# Designing a minibinder against a fungal glutathione peroxidase

The binder covers a surface made mostly of loops on a glutathione peroxidase from Ascomycota. Aromatic and aliphatic side chains lie there alongside small polar groups and positively charged lysine and arginine.

Target sequence: MSFYNLKPTLNNQAYDFNILRNKVVLIVNVASKCGFTSQYSNLEKLYQKYKDSGFEILAFPCNQFGNQEPGTNEEIIEFCSRKYNVTFLIFDKIEVNGDNADPVYVFLKNQKKGLLNISRIKWNFEKFLINKTGEVVNRYSSFTKPENIACDIEKLLI

The starting binder is a helical protein of 83 residues: MEEKIEKFDALLYKLAQEGQLSNEEYGNMAQLALELAKAYAEMDKHQYKEPIDAAEWTLEQLEPRDMELYKKYSKKYNEVINQ

Here is the predicted structure of the unmutated complex.
Amino acid sequence: MSFYNLKPTLNNQAYDFNILRNKVVLIVNVASKCGFTSQYSNLEKLYQKYKDSGFEILAFPCNQFGNQEPGTNEEIIEFCSRKYNVTFLIFDKIEVNGDNADPVYVFLKNQKKGLLNISRIKWNFEKFLINKTGEVVNRYSSFTKPENIACDIEKLLI
Amino acid sequence: MEEKIEKFDALLYKLAQEGQLSNEEYGNMAQLALELAKAYAEMDKHQYKEPIDAAEWTLEQLEPRDMELYKKYSKKYNEVINQ
């Protein structure tokens, strides 16, 4: 299974990951009502710093952690744009764990285990870093601040 | 080691579902995170940085909530990162 064969839904349309070839990608599961929502601002700063160098952030809203993302896709997008001025891609809401997990997260979890060597997504704002050839090279816990990923991104952009 | 991993994972699960922990539970989380970081560093495992991130975050939660626990675990944190 190739990263570039994935086609998650953005605004009710299939988004073909082939468009991401030759880009460094950070994938993050998010929630608007989580104690980590300040990470939206820091993710946006990271995106603005590297977007013109071939860096993309793909955010996947998920309601599986304490029902902290209950809104519709439209409400989630409005919240992110109003409060945090988010300009990176916010995909349609998905599940990341369990029998109905989106194929993106089935792929990601099979490529990299997380904190404590556990495959399960443990909380909001876990991150996966994908290089320019579609390989998952790192996974970061909810506790890793977005700014601390910058060095890893720069190494992959070279 | 496995018992510490299970206890730490249980705290993470509770935190993820409830959004916060009690001050005592944050203290337990800090203790377990630091113990795991030290154990992984002694084993030369790539995974020791993740427990350090968790310990740092937990200290950020403790500072405004319980200064006594914050000072206790900040001291232990500094001992671990200077090993």

All structures and outcomes here are computed predictions, plausible but not verified by measurement. Each candidate is made from the best design so far, the incumbent, and compared with it. Mutations are always in the binder, and target residues are identified as such.

## 1. A16V + E50Y

Would A16V + E50Y outcompete the starting design for the target? No, it is predicted to lose.

In helix 1, valine keeps Ala16's contact with target Trp123 and adds target Phe65. In helix 3, tyrosine lies against target Leu115, Ser141 and Phe143 but gives up Glu50's hydrogen bond to that serine's backbone. Binder Phe8 and Asp9 also leave target Leu116. These losses may outweigh the new packing, though neither mutation can be blamed alone. Both are dropped.

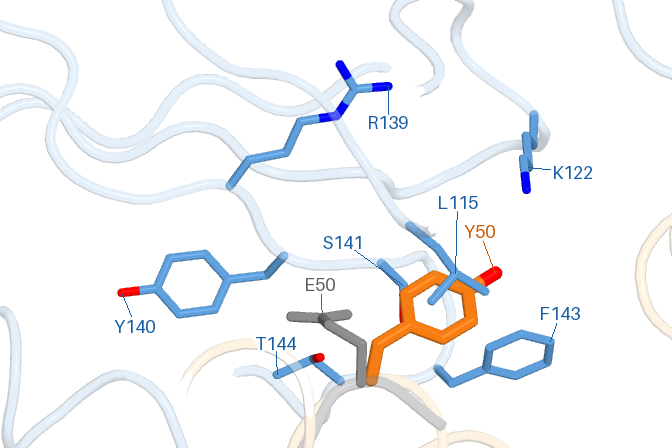
E50Y, with the old side chain gray, the new one orange and target residues blue, including Leu115, Ser141 and Phe143. Each close-up shows one of several predicted models, with close polar atoms joined by dashes; only those that persist from model to model count as bonds in the text.

## 2. A16P

Is A16P better, worse or the same as the incumbent for binding? Far worse, by prediction.

Proline still touches target Trp123, but binder Asp9 slips off target Leu116 and Ile118. Proline cannot donate a backbone hydrogen bond, so it probably distorts helix 1. The starting design stays.

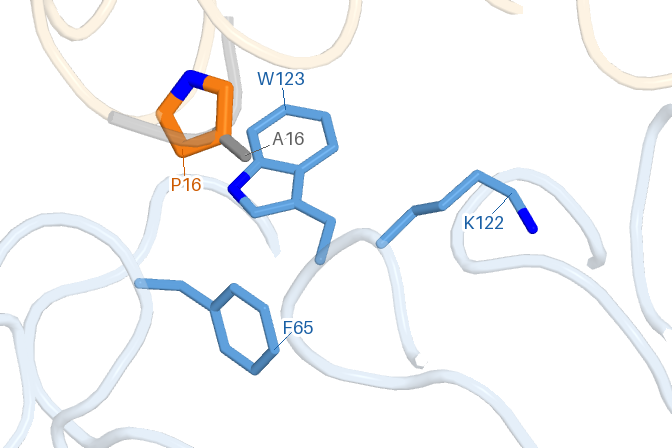
A16P beside target Phe65, Lys122 and Trp123.

## 3. H46K

With H46K, is binding tightened or loosened? Tightened, according to the prediction.

Neither histidine nor lysine at this helix 3 position makes a lasting contact with the target, so the contacts do not explain the gain. This candidate becomes the incumbent.

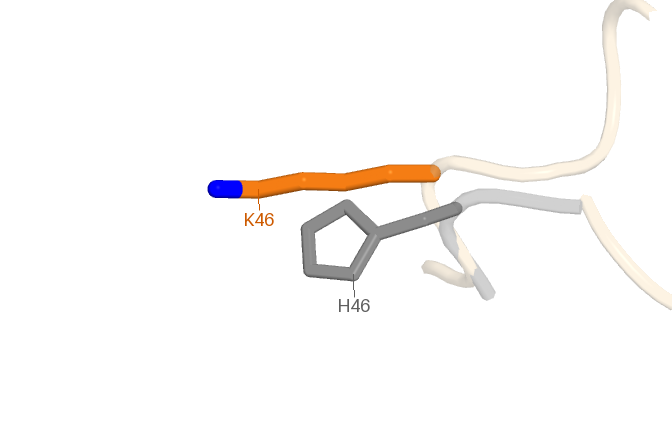
H46K, with no target residue near enough to draw.

## 4. A16P

Following A16P, now alongside Lys46, how does the binder compare with the incumbent? It is expected to bind far worse.

Proline touches target Phe65 as well as target Trp123, while binder Leu15 loses target Phe143. The extra contact apparently cannot pay for a disturbed helix, and Ala16 stays.

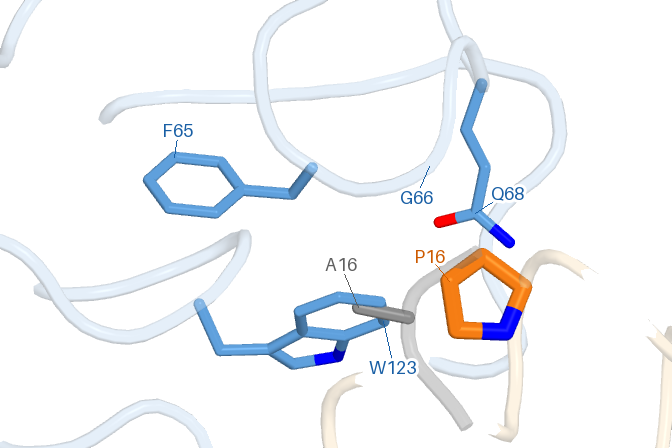
A16P near target Phe65, Gly66, Gln68 and Trp123, with the old binder laid onto the new pose.

## 5. W57F

Would W57F outcompete the incumbent? No, the model suggests it would lose.

Trp57, in helix 3, rests against target Trp123 and Phe143. Phenylalanine keeps both and also touches target Phe36, so no partner goes missing. Tryptophan's broader ring may simply fill this aromatic patch better, and it is retained.

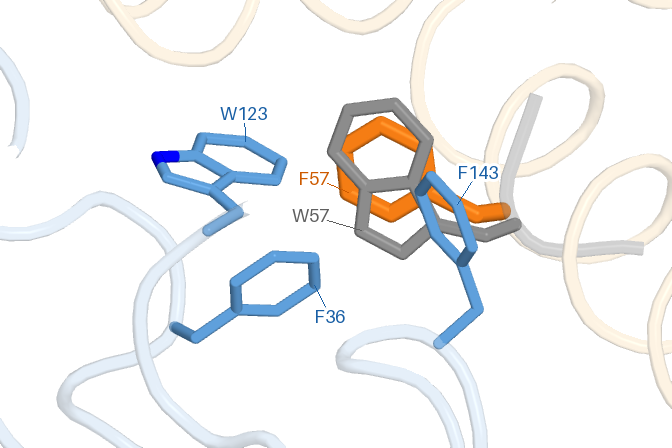
W57F among target Phe36, Trp123 and Phe143.

## 6. A54F

Is A54F better, worse or the same for binding? It is computed to be far worse.

Ala54, in helix 3, sits against target Phe143. With phenylalanine there, the binder cannot be placed reliably on the target. The likely cause is a ring too large for the available space. The mutation is discarded.

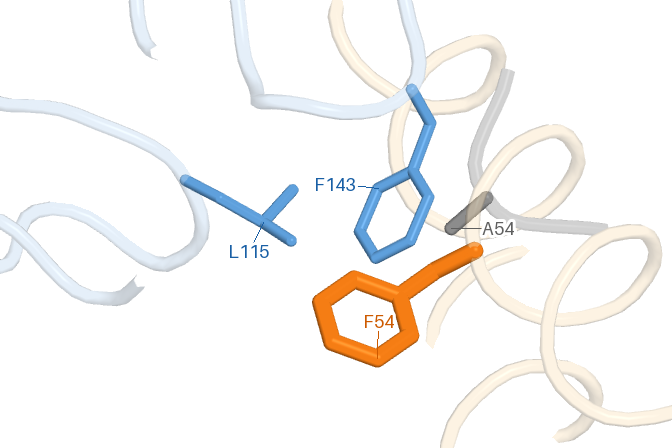
A54F beside target Leu115 and Phe143.

## 7. D9W + L15V

Does D9W + L15V tighten or loosen binding? The prediction is a marked loosening.

Both positions lie in helix 1. Asp9 touches target Leu116 and Ile118 and forms a salt bridge with target Arg120; tryptophan trades all this for contact with target Lys122. Leu15 spans target Trp123 and Phe143, whereas the shorter valine only grazes the former. Lost charge pairing and lost reach could each contribute. Neither mutation is kept.

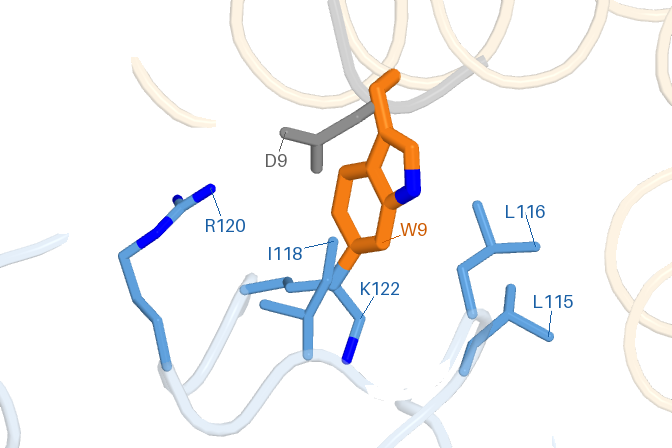
D9W near target Leu116, Ile118, Arg120 and Lys122.

## 8. Y13R

Following Y13R, how does the binder compare with the incumbent? It is predicted to bind comparably.

Tyr13, in helix 1, has no stable partner on the target. Arginine reaches target Arg120, which adds packing but brings two positive charges together. The effects may cancel, and the incumbent stands.

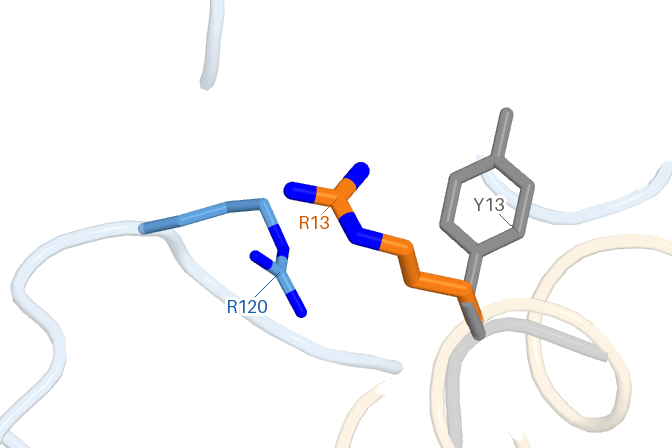
Y13R beside target Arg120.

## 9. Y13R + A54V

Would Y13R + A54V outcompete the incumbent? Yes, it is predicted to win.

Arg13 again meets target Arg120. Val54 keeps alanine's contact with target Phe143 and adds target Leu115. Binder Leu12 gains target Leu115 and Leu116, although binder Met29 and Pro51 lose some packing.

Since Y13R alone makes little difference, valine is the likelier source of the gain. It seems to fill space that alanine leaves empty and phenylalanine overfills. Both mutations are carried forward.

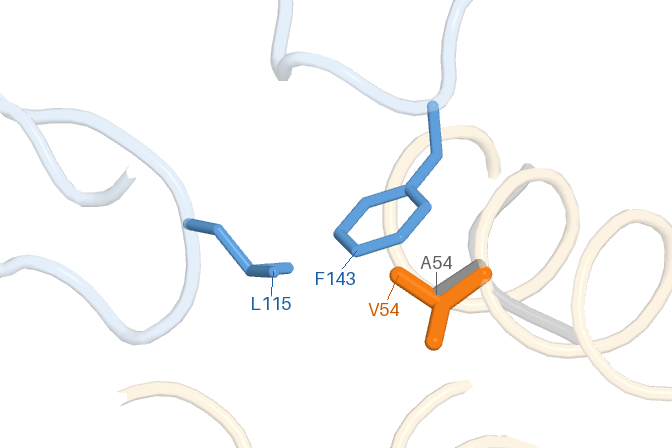
A54V with target Leu115 and Phe143.

## 10. F8M

Is F8M better, worse or the same as the new incumbent? Far worse, as modelled.

Both side chains touch target Leu116 from helix 1. With methionine, however, binder Leu12 loses target Leu115 and Leu116, and binder Trp57 loses target Trp123. New hydrogen bonds to the backbone of target Gly66 and Ser141 do not compensate. The rigid ring may help seat the whole binder, and Phe8 stays.

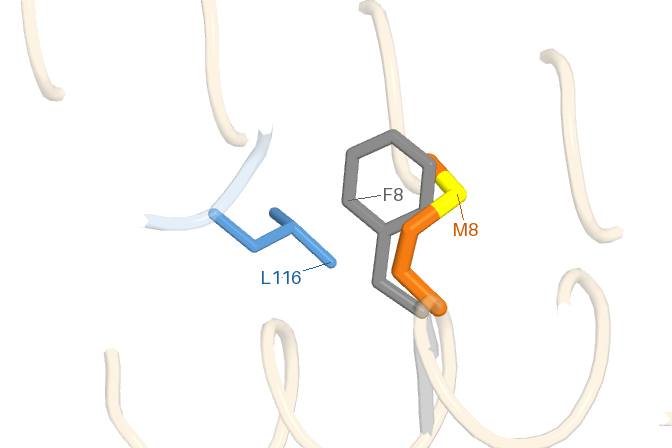
F8M next to target Leu116.

## 11. L15Y

With L15Y, is binding tightened or loosened? Greatly loosened, the model suggests.

Tyrosine keeps target Trp123 but loses leucine's contact with target Phe143, and binder Trp57 parts from target Trp123. The larger, flatter side chain probably disrupts the fit of this aromatic cluster. Leu15 remains.

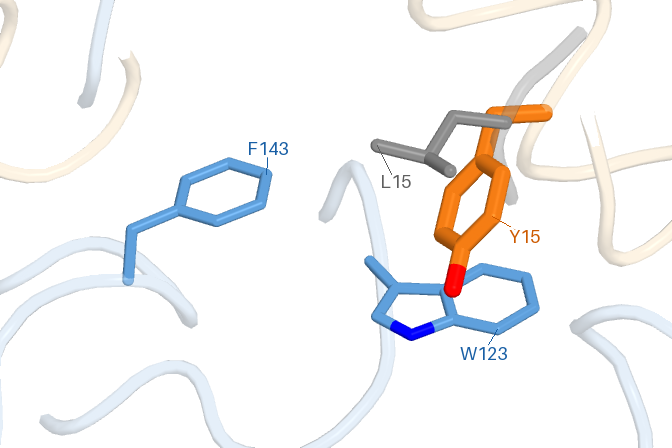
L15Y beside target Trp123 and Phe143.

## 12. A16Y

How does the binder compare with the incumbent after A16Y? Its predicted binding is far worse.

Where alanine touches only target Trp123, tyrosine also reaches target Lys122 and Phe143. Meanwhile binder Asp9 loses target Ile118 and its salt bridge to target Arg120, and binder Leu12 leaves target Leu115. The added bulk seems to push helix 1 out of position, so alanine is kept.

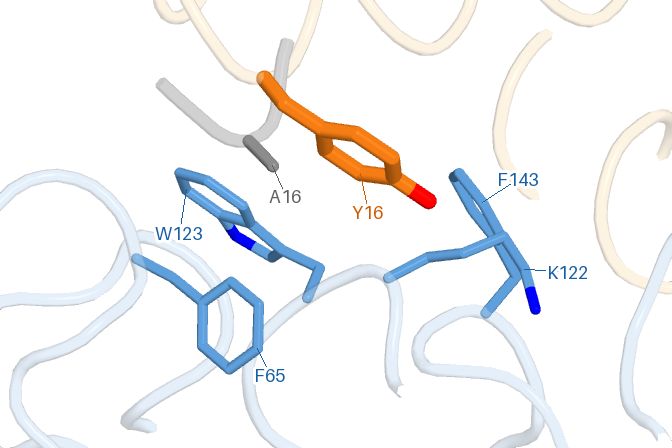
A16Y among target Phe65, Lys122, Trp123 and Phe143.

## 13. P51T

Would P51T outcompete the incumbent? Yes, it is expected to.

Proline and threonine alike only brush target Leu115, and the changes appear nearby in helix 3. Binder Lys46 now hydrogen-bonds to the backbone of target Arg139, while binder Gln47 bonds to the backbone of target Gly114 and touches target Leu115. Binder Leu12 does lose target Leu116. Removing proline may let this stretch of helix settle against the target. This candidate becomes the incumbent.

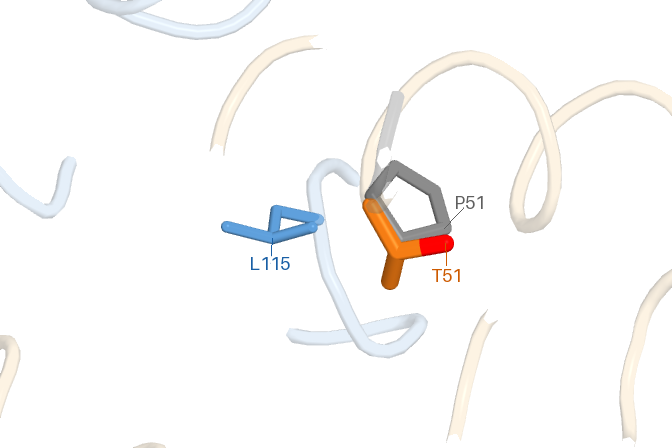
P51T near target Leu115.

## 14. V80I

Is V80I better, worse or the same for binding? About the same, by prediction.

Position 80 lies in helix 4, and neither side chain holds a contact with the target, so an extra carbon presumably has little to act on. Val80 stays.

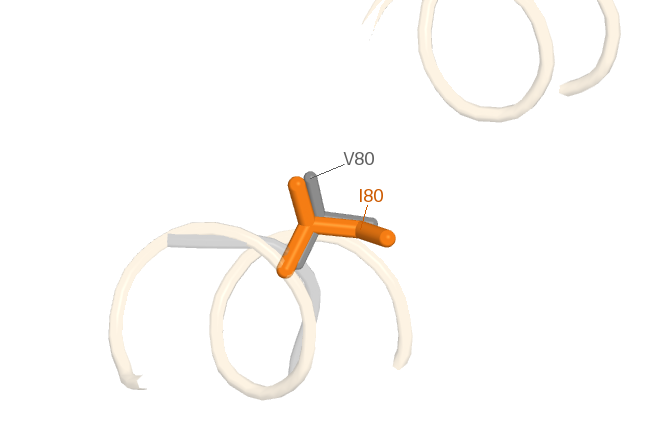
V80I, with no target residue close enough to show.

## 15. D9M + R13Y

With D9M + R13Y, is binding tightened or loosened? It is predicted to loosen sharply.

Methionine touches target Leu116, Ile118 and Lys122 but cannot replace Asp9's salt bridge to target Arg120. Tyr13 gives up its own contact with that arginine, and binder Glu50 loses a hydrogen bond to target Thr144. Candidate 8 suggests that position 13 matters little, making the lost salt bridge the main suspect, though D9M is not tested alone. Both mutations are dropped.

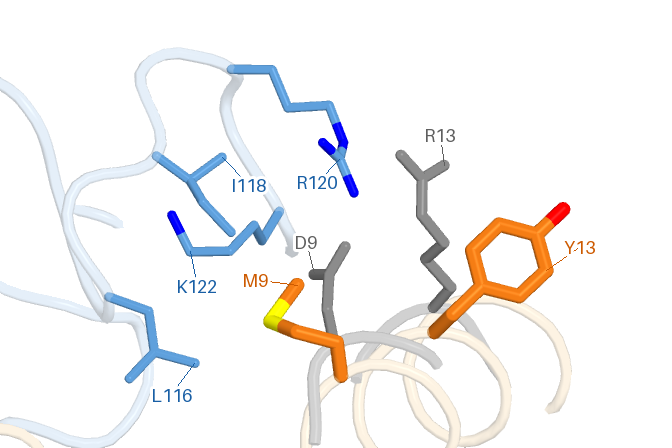
D9M + R13Y near target Leu116, Ile118, Arg120 and Lys122.

## What this target wants from a binder

The best design is candidate 13, carrying Y13R + H46K + P51T + A54V. It is predicted to bind far better than the starting design, with a confidently modelled interface.

Final sequence: MEEKIEKFDALLRKLAQEGQLSNEEYGNMAQLALELAKAYAEMDKKQYKETIDVAEWTLEQLEPRDMELYKKYSKKYNEVINQ

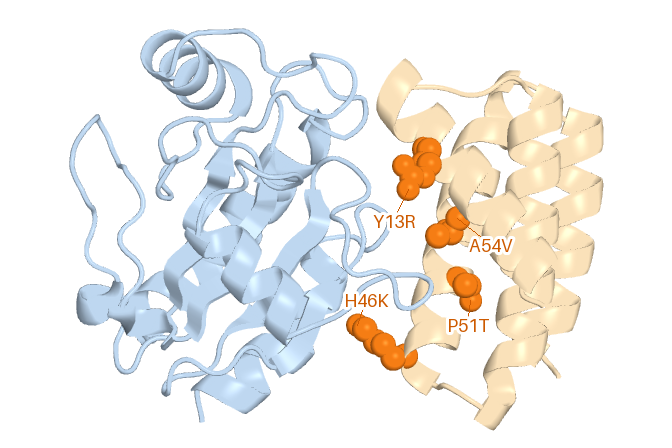
The whole final complex, with the target pale blue, the binder pale orange and side chains that differ from the start as orange spheres.

The predictions favor closely fitted hydrophobic side chains on helices 1 and 3. The aromatic patch of target Phe36, Trp123 and Phe143 suits a broad tryptophan at binder position 57, leucine at 15 and a small alanine at 16. Binder Ile5 and Phe8 cover target Leu116, while binder Leu12 and the medium-sized Val54 each bridge target Leu115 and Phe143.

Around this core, the favored design has polar partners. Binder Asp9 and Glu60 pair with target Arg120 and Lys145, respectively, and binder Glu50 and Asp53 hydrogen-bond to target Thr144. With threonine replacing proline at 51, binder Lys46 and Gln47 reach the target's backbone.

The predictions argue against proline at 16, aromatic bulk at 15, 16 or 54, methionine at 8 and a smaller ring at 57. Removing the acids at 9 or 50 also looks costly, although that evidence comes only from paired mutations. A new contact is worth little if it unseats the ones around it.